# Minibinder replacements against a DUF305 protein

The target is a DUF305 domain-containing protein from Mycobacteriales.

Target sequence: MFLQMMYPHHAQAVEMAKLVPTRSQNQQVKDLATAIENAQAPEMQQMTTLLAGFGKPAPSATMSHSMPGLMTPQQMTELTGLSGAAFDKMWLQMMVEHHQGAITMANDELKNGTNADAKKMAEAIIAAQQGEIATMNGMLAKM

Starting binder sequence: QSESERAEIKKKIRAMLKNLRAFRKALEKRLKAVKAKKKKGLADDDDDTTEEILKTQLRRVGDQMEILISMLKQ

Modelled complex:
């Protein structure tokens, strides 16, 4: 369950990161978006590989249910229509919320999960995304 | 799952590790450049933020590699 839910959750973060190059002129937002994409896409490959090791199919990148911190289609539309400083602020606020949702799901895996590799992935996600939240909050405080 | 399927999974993991090693080298190069800029007194607040991002990325890549190595041992 964790891997099947976290995969589409990550896919949305990658989708959000891909909006940045054409909408932001803030180099730090661009750098963070690249970092998120370059980290979360390999993690998605790890999720499909781990599921394949369990004999399970690759999960869908399509979001089909609510998850903590997931952006709605309306929120994605609003974000897509922004540029410049307004885009940067909304993107950072949304990405913080999105990361907090990922941490919630990862903590649930640590509490309830039974697979050692999935739990290691959950620990790594928490540590990395807590660091990224701190960076994003720092950027937001300067806006 | 068959012996052939397990071999394909391990081949995929090894390919992923190769890509992560290359990515780690690129990140290390960028971090070294930012640290050199700071040592020369040429860095600003944006460079501090860049250093934070790179350090988090390097740790995350290390964790990703450790997980993949663990998966190879199954």
């Amino acid at each position: 369950m964790f891997l099947q839910m976290m995969y589409p959750h990550h896919a949305q973060a990658v989708e959000m990161a891909k909006l940045v190059p054409t909408r932001s002129q803030n180099q730090q937002v661009k750098d963070l978006a690249t970092a998120i994409e370059n980290a979360q896409a390999p993690e998605m490959q790890q999720m499909t590989t781990l599921l394949a090791g369990f004999g399970k199919p690759a999960p869908s990148a399509t979001m089909s249910h609510s998850m903590p911190g997931l952006m709605t289609p309306q929120q994605m539309t609003e974000l897509t229509g922004l540029s410049g400083a307004a885009f940067d602020k909304m993107w950072l606020q949304m990405m913080v919320e999105h990361h907090q949702g990922a941490i919630t799901m990862a903590n649930d895996e640590l509490k309830n999960g039974t697979n050692a590799d999935a739990k290691k992935m959950a620990e790594a996600i928490i540590a990395a995304q807590q660091g990224e939240i701190a960076t994003m909050n720092g950027m937001l405080a300067k806006m | 799952q068959s012996e052939s399927e397990r071999a394909e999974i391990k081949k995929k993991i090894r390919a992923m590790l190769k890509n992560l090693r290359a990515f780690r080298k690129a990140l290390e190069k960028r971090l070294k450049a930012v640290k050199a800029k700071k040592k020369k007194g040429l860095a600003d607040d944006d460079d501090d933020t860049t250093e934070e991002i790179l350090k988090t990325q390097l740790r995350r890549v290390g964790d990703q590699m450790e997980i993949l190595i663990s998966m190879l041992k199954q």

All structures and binding outcomes here come from prediction, and none has been measured.

## 1. L20F + M71S

Q: Binder Leu20, in helix 1, grazes target Pro42 and Gln46, while Met71, in helix 2, rests on target Thr49, Leu50 and Asp117. How does this variant compare with the starting design, our first template?

A: It comes out far behind in the prediction, with no reliable pose. Serine is probably too short and polar to cover Leu50, though the bulkier Phe20 may also contribute.

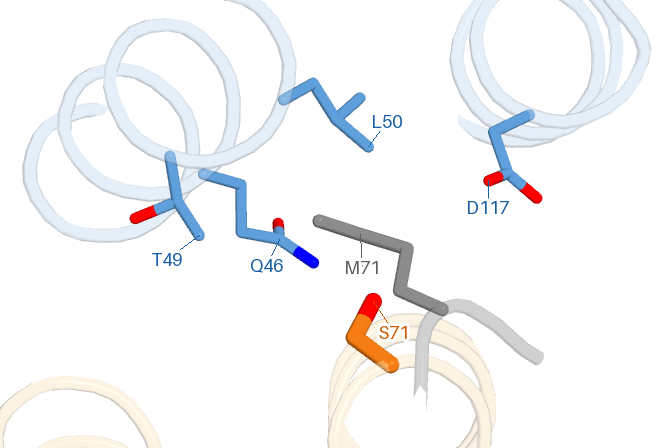
M71S beside target Thr49, Leu50 and Asp117, with the old side chain gray, the new one orange and target residues blue. Only one of the repeated predictions is pictured each time, with dashes for its possible hydrogen bonds; the description keeps to bonds found in a majority of the models.

## 2. D46S + M71F

Q: Binder Asp46, in helix 2, lies against target Gln28 and hydrogen-bonds to it through the backbone. What happens when it becomes serine and Met71, over target Leu50, turns aromatic?

A: The modelled interaction gets much weaker, and the binder finds no convincing position. A rigid ring may not fit where flexible methionine does, but Ser46 could also be responsible.

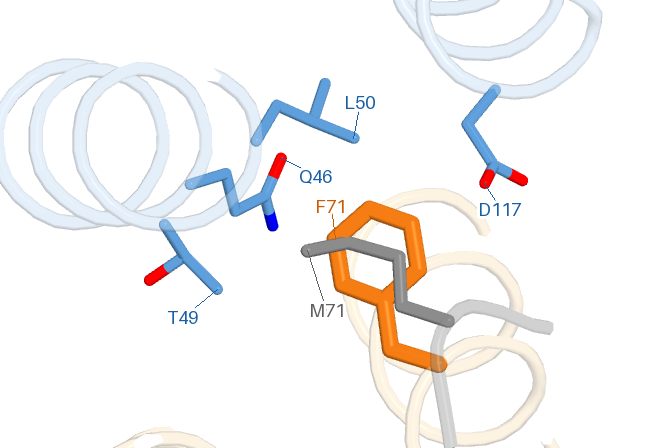
M71F with target Gln46, Thr49, Leu50 and Asp117.

## 3. I67M + L68F

Q: In binder helix 2, Ile67 packs against target Lys120 and Met121, and Leu68 against target Gln46. How do longer or bulkier hydrophobic side chains fare?

A: They are predicted to impair binding. Met67 additionally reaches target Gln46 and Asp117, and Phe68 reaches Pro42 and Gln45. Despite these and other gains, binder Ile9 and Ile13 lose their contacts with target Ala52 and Thr49, suggesting that the added bulk displaces helix 1.

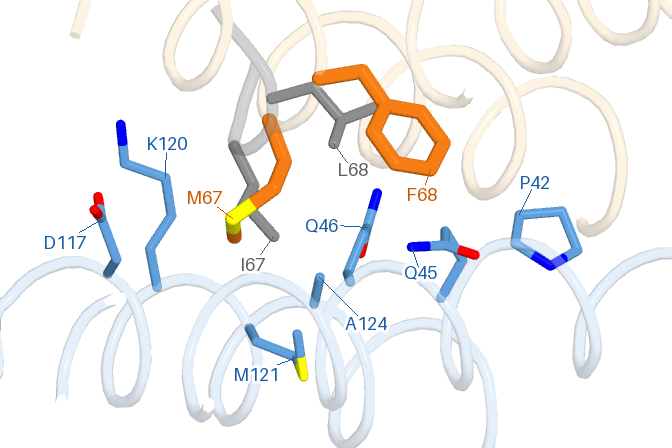
I67M + L68F among target Pro42, Gln45, Gln46, Asp117, Lys120 and Met121.

## 4. I53V + S70N

Q: Along binder helix 2, Ile53 sits on target Asp31 and Leu32, and Ser70 hydrogen-bonds to target Asp117. What follows from shortening the first and enlarging the second?

A: The modelled interface deteriorates sharply, leaving no dependable pose. Valine may underfill the space by Leu32, or asparagine may spoil the hydrogen-bond geometry.

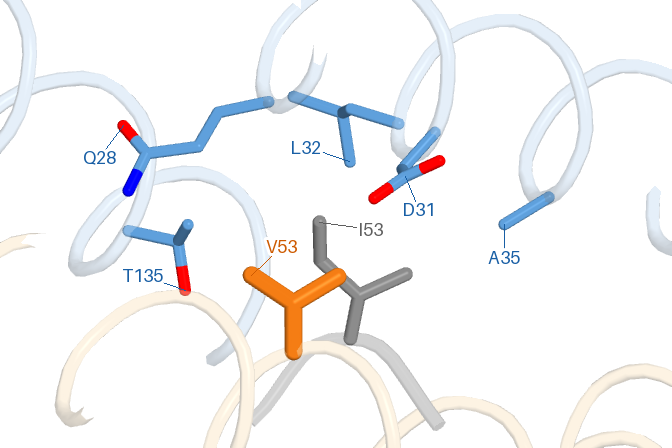
I53V near target Asp31, Leu32 and Ala35.

## 5. I13V + E52Q

Q: Binder Ile13, in helix 1, leans on target Thr49, and Glu52, in helix 2, hydrogen-bonds to target Thr135. What does trimming one and neutralizing the other do?

A: The variant is predicted to bind more tightly and becomes the template. Both new residues only brush their partners, and binder Asp46 loses its backbone hydrogen bond, so the contacts do not explain the gain. Removing a negative charge near target Glu132 might help.

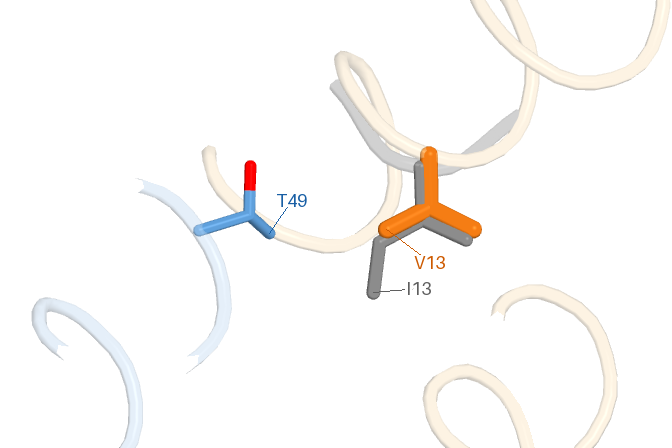
I13V opposite target Thr49.

## 6. Q1S + T49L

Q: Binder Gln1, at the N-terminus, skims target Ala52 through Gly55. Binder Thr49, in helix 2, touches target Gln28 and Met139. How do serine and leucine compare?

A: The modelled interaction becomes much weaker. Ser1 makes no lasting contact, and Leu49 keeps Gln28 but loses Met139. Binder Asp45 gains a salt bridge to target Lys142, while binder Ile53 leaves target Asp31. Leucine may seat this end of helix 2 differently.

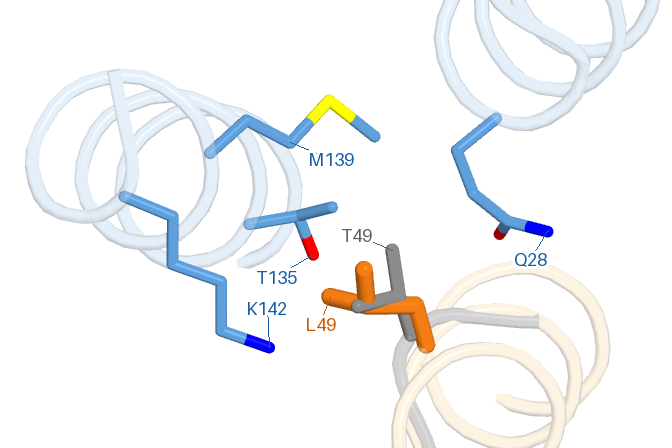
T49L with target Gln28, Thr135, Met139 and Lys142.

## 7. F23L + I53L + S70R

Q: Binder Phe23, in helix 1, lies on target Asn38. In the template, Ile53 touches target Asp31, Leu32 and Thr135, and Ser70 bonds to target Asp117. What is the effect of replacing all three?

A: This variant comes out behind in the prediction. Leu23 retains Asn38, Arg70 forms a salt bridge with Asp117, and Leu53 trades Thr135 for Ala35. Binder Thr50 loses its hydrogen bond to target Gln28. Isoleucine's shape may matter at 53, although both variants that replace it also replace Ser70.

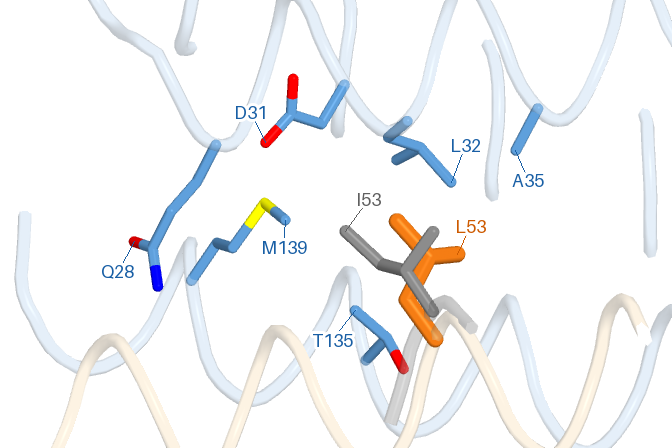
I53L amid target Asp31, Leu32, Ala35 and Thr135.

## 8. M16Q + K38V

Q: In binder helix 1, Met16 packs against target Gln45 and Gln46, whereas Lys38 has no regular partner. Does the prediction respond to glutamine and valine?

A: It stays about level, and the template is kept. Gln16 hydrogen-bonds to target Thr49, perhaps making up for the lost methionine packing. Val38 remains out of contact.

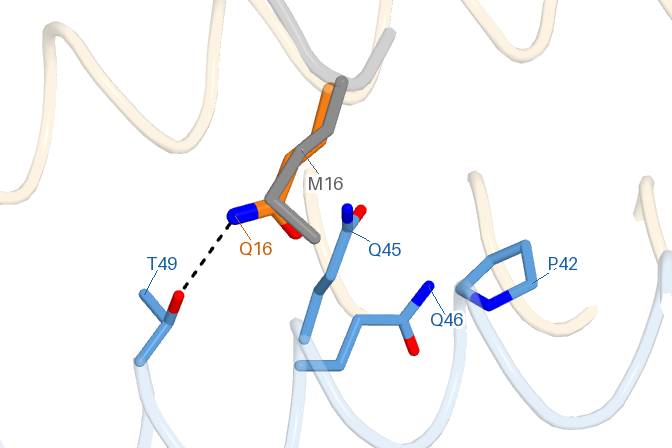
M16Q facing target Gln45, Gln46 and Thr49.

## 9. V13A + R59E

Q: Binder Val13 lightly touches target Thr49, and Arg59, in helix 2, has no stable target contact. What comes of a smaller residue and a charge reversal?

A: Together they are predicted to impair binding severely, and no trustworthy pose emerges. Alanine may leave a gap, or Glu59 may be repelled by the acidic target residues that bind the neighbouring binder Arg60.

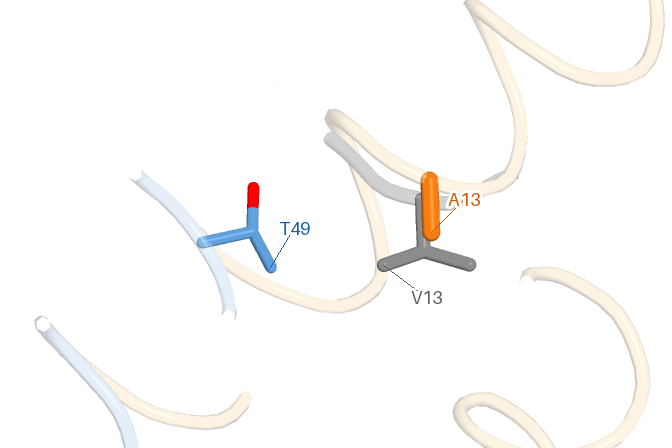
V13A opposite target Thr49.

## 10. E8A + M16Q + K55R

Q: Binder Glu8, in helix 1, and Lys55, in helix 2, lack regular target partners. What if they are replaced along with Met16, which lies on target Gln45 and Gln46?

A: The modelled interaction is essentially unchanged, so the template stays. Gln16 again bonds to target Thr49, and binder Asp46 regains its backbone bond to target Gln28. Ala8 and Arg55 stay clear of the target, which may be why they are tolerated.

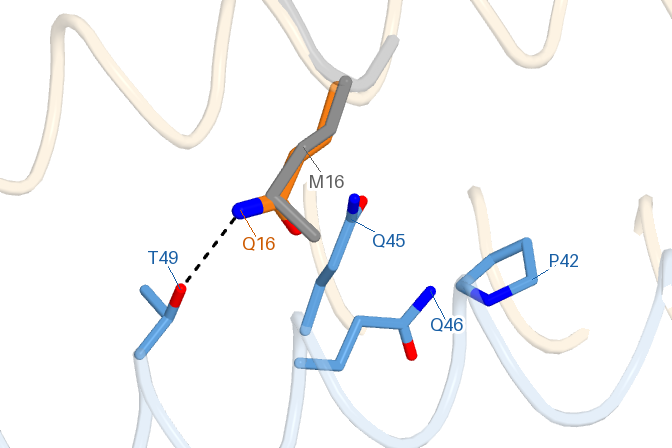
M16Q with target Pro42, Gln45, Gln46 and Thr49.

## 11. V13E + D45N

Q: Binder Val13 brushes target Thr49, and Asp45, in helix 2, brushes target Lys142. How does adding a negative charge at one site and removing it at the other play out?

A: The variant falls far behind in the prediction and has no settled pose. Partly burying glutamate without a positive partner could be costly, as could losing the attraction to Lys142.

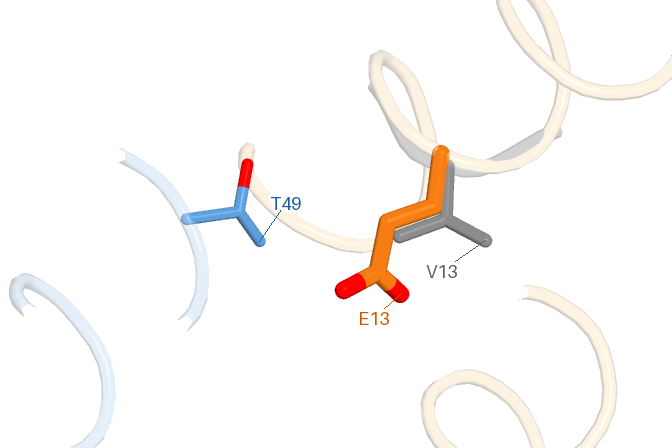
V13E next to target Thr49.

## 12. Q1W + R30L

Q: Binder Gln1 grazes target Ala52 through Gly55, and Arg30, in helix 1, has no steady contact in the template. What do two hydrophobic replacements bring?

A: The modelled interface deteriorates greatly. Trp1 settles on target Gly53 and Leu30 makes no lasting contact, which leaves the drop unexplained. Arg30 can pair with target Asp31, as it does in variant 3, so its charge may matter.

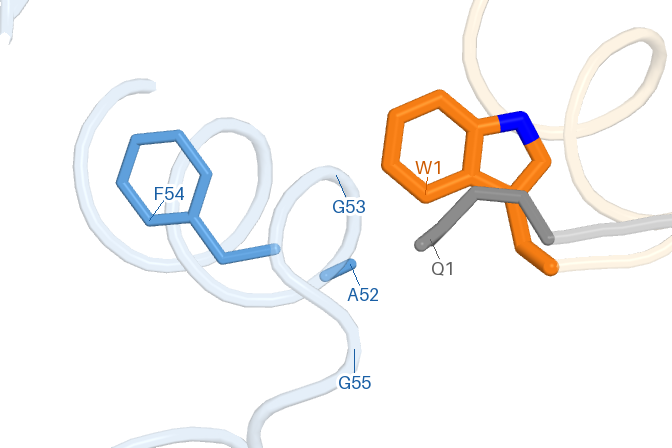
Q1W beside target Ala52, Gly53, Phe54 and Gly55.

## 13. R60Y + Q64K

Q: Midway along binder helix 2, Arg60 packs on target Ala39 and Ala128 and forms salt bridges with Glu43 and Glu132. Binder Gln64 touches target Gln46 and hydrogen-bonds to Glu43 and the Ala39 backbone. How do tyrosine and lysine perform?

A: The variant is predicted to bind far more weakly, with no credible pose. Tyrosine cannot form salt bridges, and lysine lacks glutamine's amide, so this polar network probably comes apart.

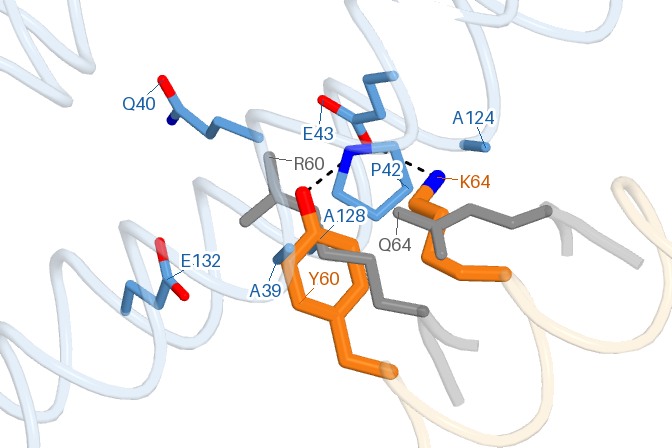
R60Y + Q64K near target Ala39, Glu43, Ala128 and Glu132.

## 14. M16S + R60Y

Q: Here binder Gln64 stays, while Arg60, between target Glu43 and Glu132, becomes tyrosine and Met16, on target Gln45 and Gln46, becomes serine. What is the result?

A: The modelled interaction again gets much weaker, and the placement is uncertain. The shared R60Y is the likeliest cause, although it is never tested alone and Ser16 may be too short to reach the target.

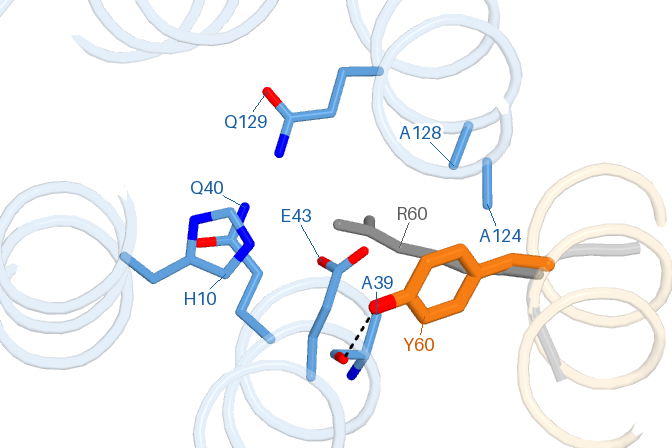
R60Y with target Ala39, Glu43 and Ala128.

## 15. L20R + K35L

Q: In binder helix 1, Leu20 only just reaches target Gln46, and Lys35 has no regular partner. What happens when they become arginine and leucine?

A: The modelled interface improves, making this variant the template. Arg20 lies along target Pro42 and hydrogen-bonds to the Asn38 backbone, a plausible use of its long chain and polar tip. Leu35 stays off the target, though it could help indirectly by favoring the helix.

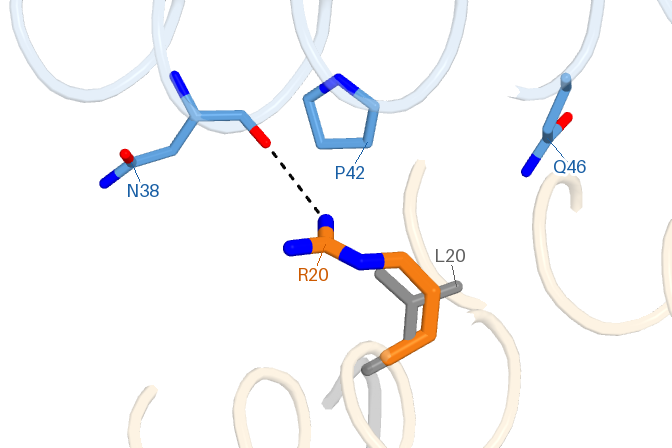
L20R with target Asn38, Pro42 and Gln46.

## 16. V13N + T50A

Q: Binder Val13 skims target Thr49, and binder Thr50, in helix 2, hydrogen-bonds to target Gln28. What does adding an amide and removing a hydroxyl do?

A: The prediction shows no clear change, and the template is retained. Asn13 hydrogen-bonds to target Thr49, which binder Lys12 and Met16 now also touch. Ala50 loses Gln28, but binder Asp46 switches from packing to hydrogen bonding with it. Gains and losses may cancel.

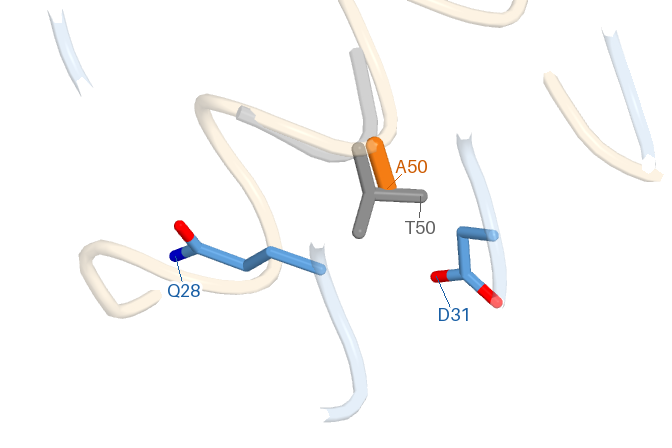
T50A near target Gln28 and Asp31.

## 17. F23N + D46E

Q: Binder Phe23 rests on target Asn38, and binder Asp46 on target Gln28. How do a small amide and a longer acid compare?

A: They come out about even in the prediction, leaving the template in place. Asn23 loses its contact, while Glu46 keeps Gln28. Binder Thr49 takes over from Thr50 in bonding to Gln28, and binder Gln57 gains a hydrogen bond to target Glu132, possibly offsetting the lost ring.

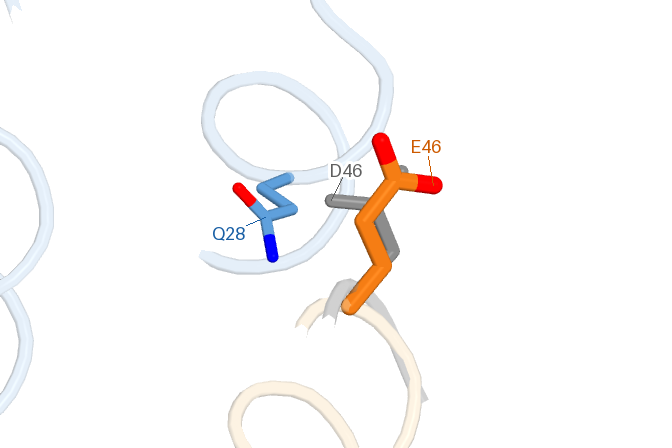
D46E beside target Gln28.

## 18. Q1L + M16Q + F23Y

Q: In the template, binder Gln1 touches target Gly53 and hydrogen-bonds to the Ala52 backbone. Binder Met16 packs on target Gln45 and Gln46, and Phe23 on Asn38. How does this combination fare?

A: It is predicted to improve binding and becomes the template. Leu1 keeps Gly53 without the hydrogen bond, Gln16 touches Gln45 and bonds to target Thr49, and Tyr23 stays on Asn38. Binder Gln57 also bonds to target Glu132. Earlier variants with M16Q come out level, so the gain may depend on Leu1, Tyr23 or the combination with Arg20.

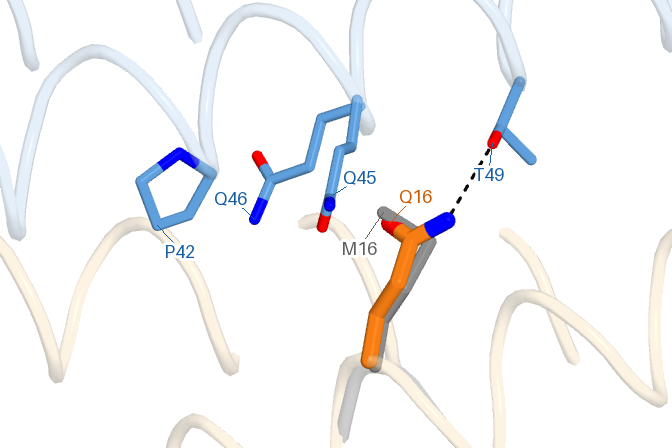
M16Q among target Pro42, Gln45, Gln46 and Thr49.

## The best design and what the target favors

Variant 18 is the best overall, carrying Q1L + I13V + M16Q + L20R + F23Y + K35L + E52Q. It comes out far ahead of the starting design in the prediction, with a confidently modelled interface.

Final binder sequence: LSESERAEIKKKVRAQLKNRRAYRKALEKRLKAVLAKKKKGLADDDDDTTEQILKTQLRRVGDQMEILISMLKQ

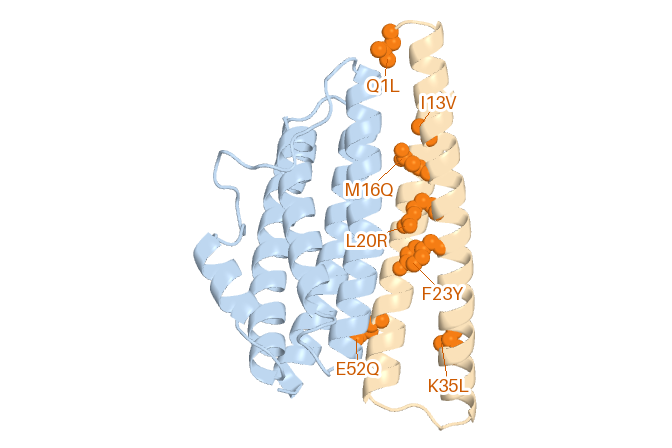
The final complex, with the target pale blue, the binder pale orange and side chains that differ from the start as orange spheres.

Every variant combines replacements, so preferences at single positions are inferences. The predictions favor preserving the contact face of binder helix 2. At its centre, arginine at 60 spans target Glu43 and Glu132, supported by glutamines at 57 and 64. On either side, Ile53 covers target Leu32, Ile67 covers Met121, Leu68 meets Gln46 and flexible Met71 covers Leu50. Polar residues at the ends, including binder Asp46 and Ser70, engage target Gln28 and Asp117.

Helix 1 offers more freedom. The predictions favor valine at 13 and a long, polar-tipped arginine at 20, reaching across target Pro42 to the Asn38 backbone. Neutral amides at 13 or 16 can bond to target Thr49. Tyrosine at 23 suits target Asn38, though a ring there appears dispensable, and leucine at 1 is accommodated on target Gly53.

The predictions argue against tyrosine at 60, serine or phenylalanine at 71, extra bulk at 67 and 68, alanine or glutamate at 13, and replacing Ile53 and Ser70 together. They also suggest caution in removing binder Arg30, Asp45 or Arg59, whose charges may complement this target even without steady contact.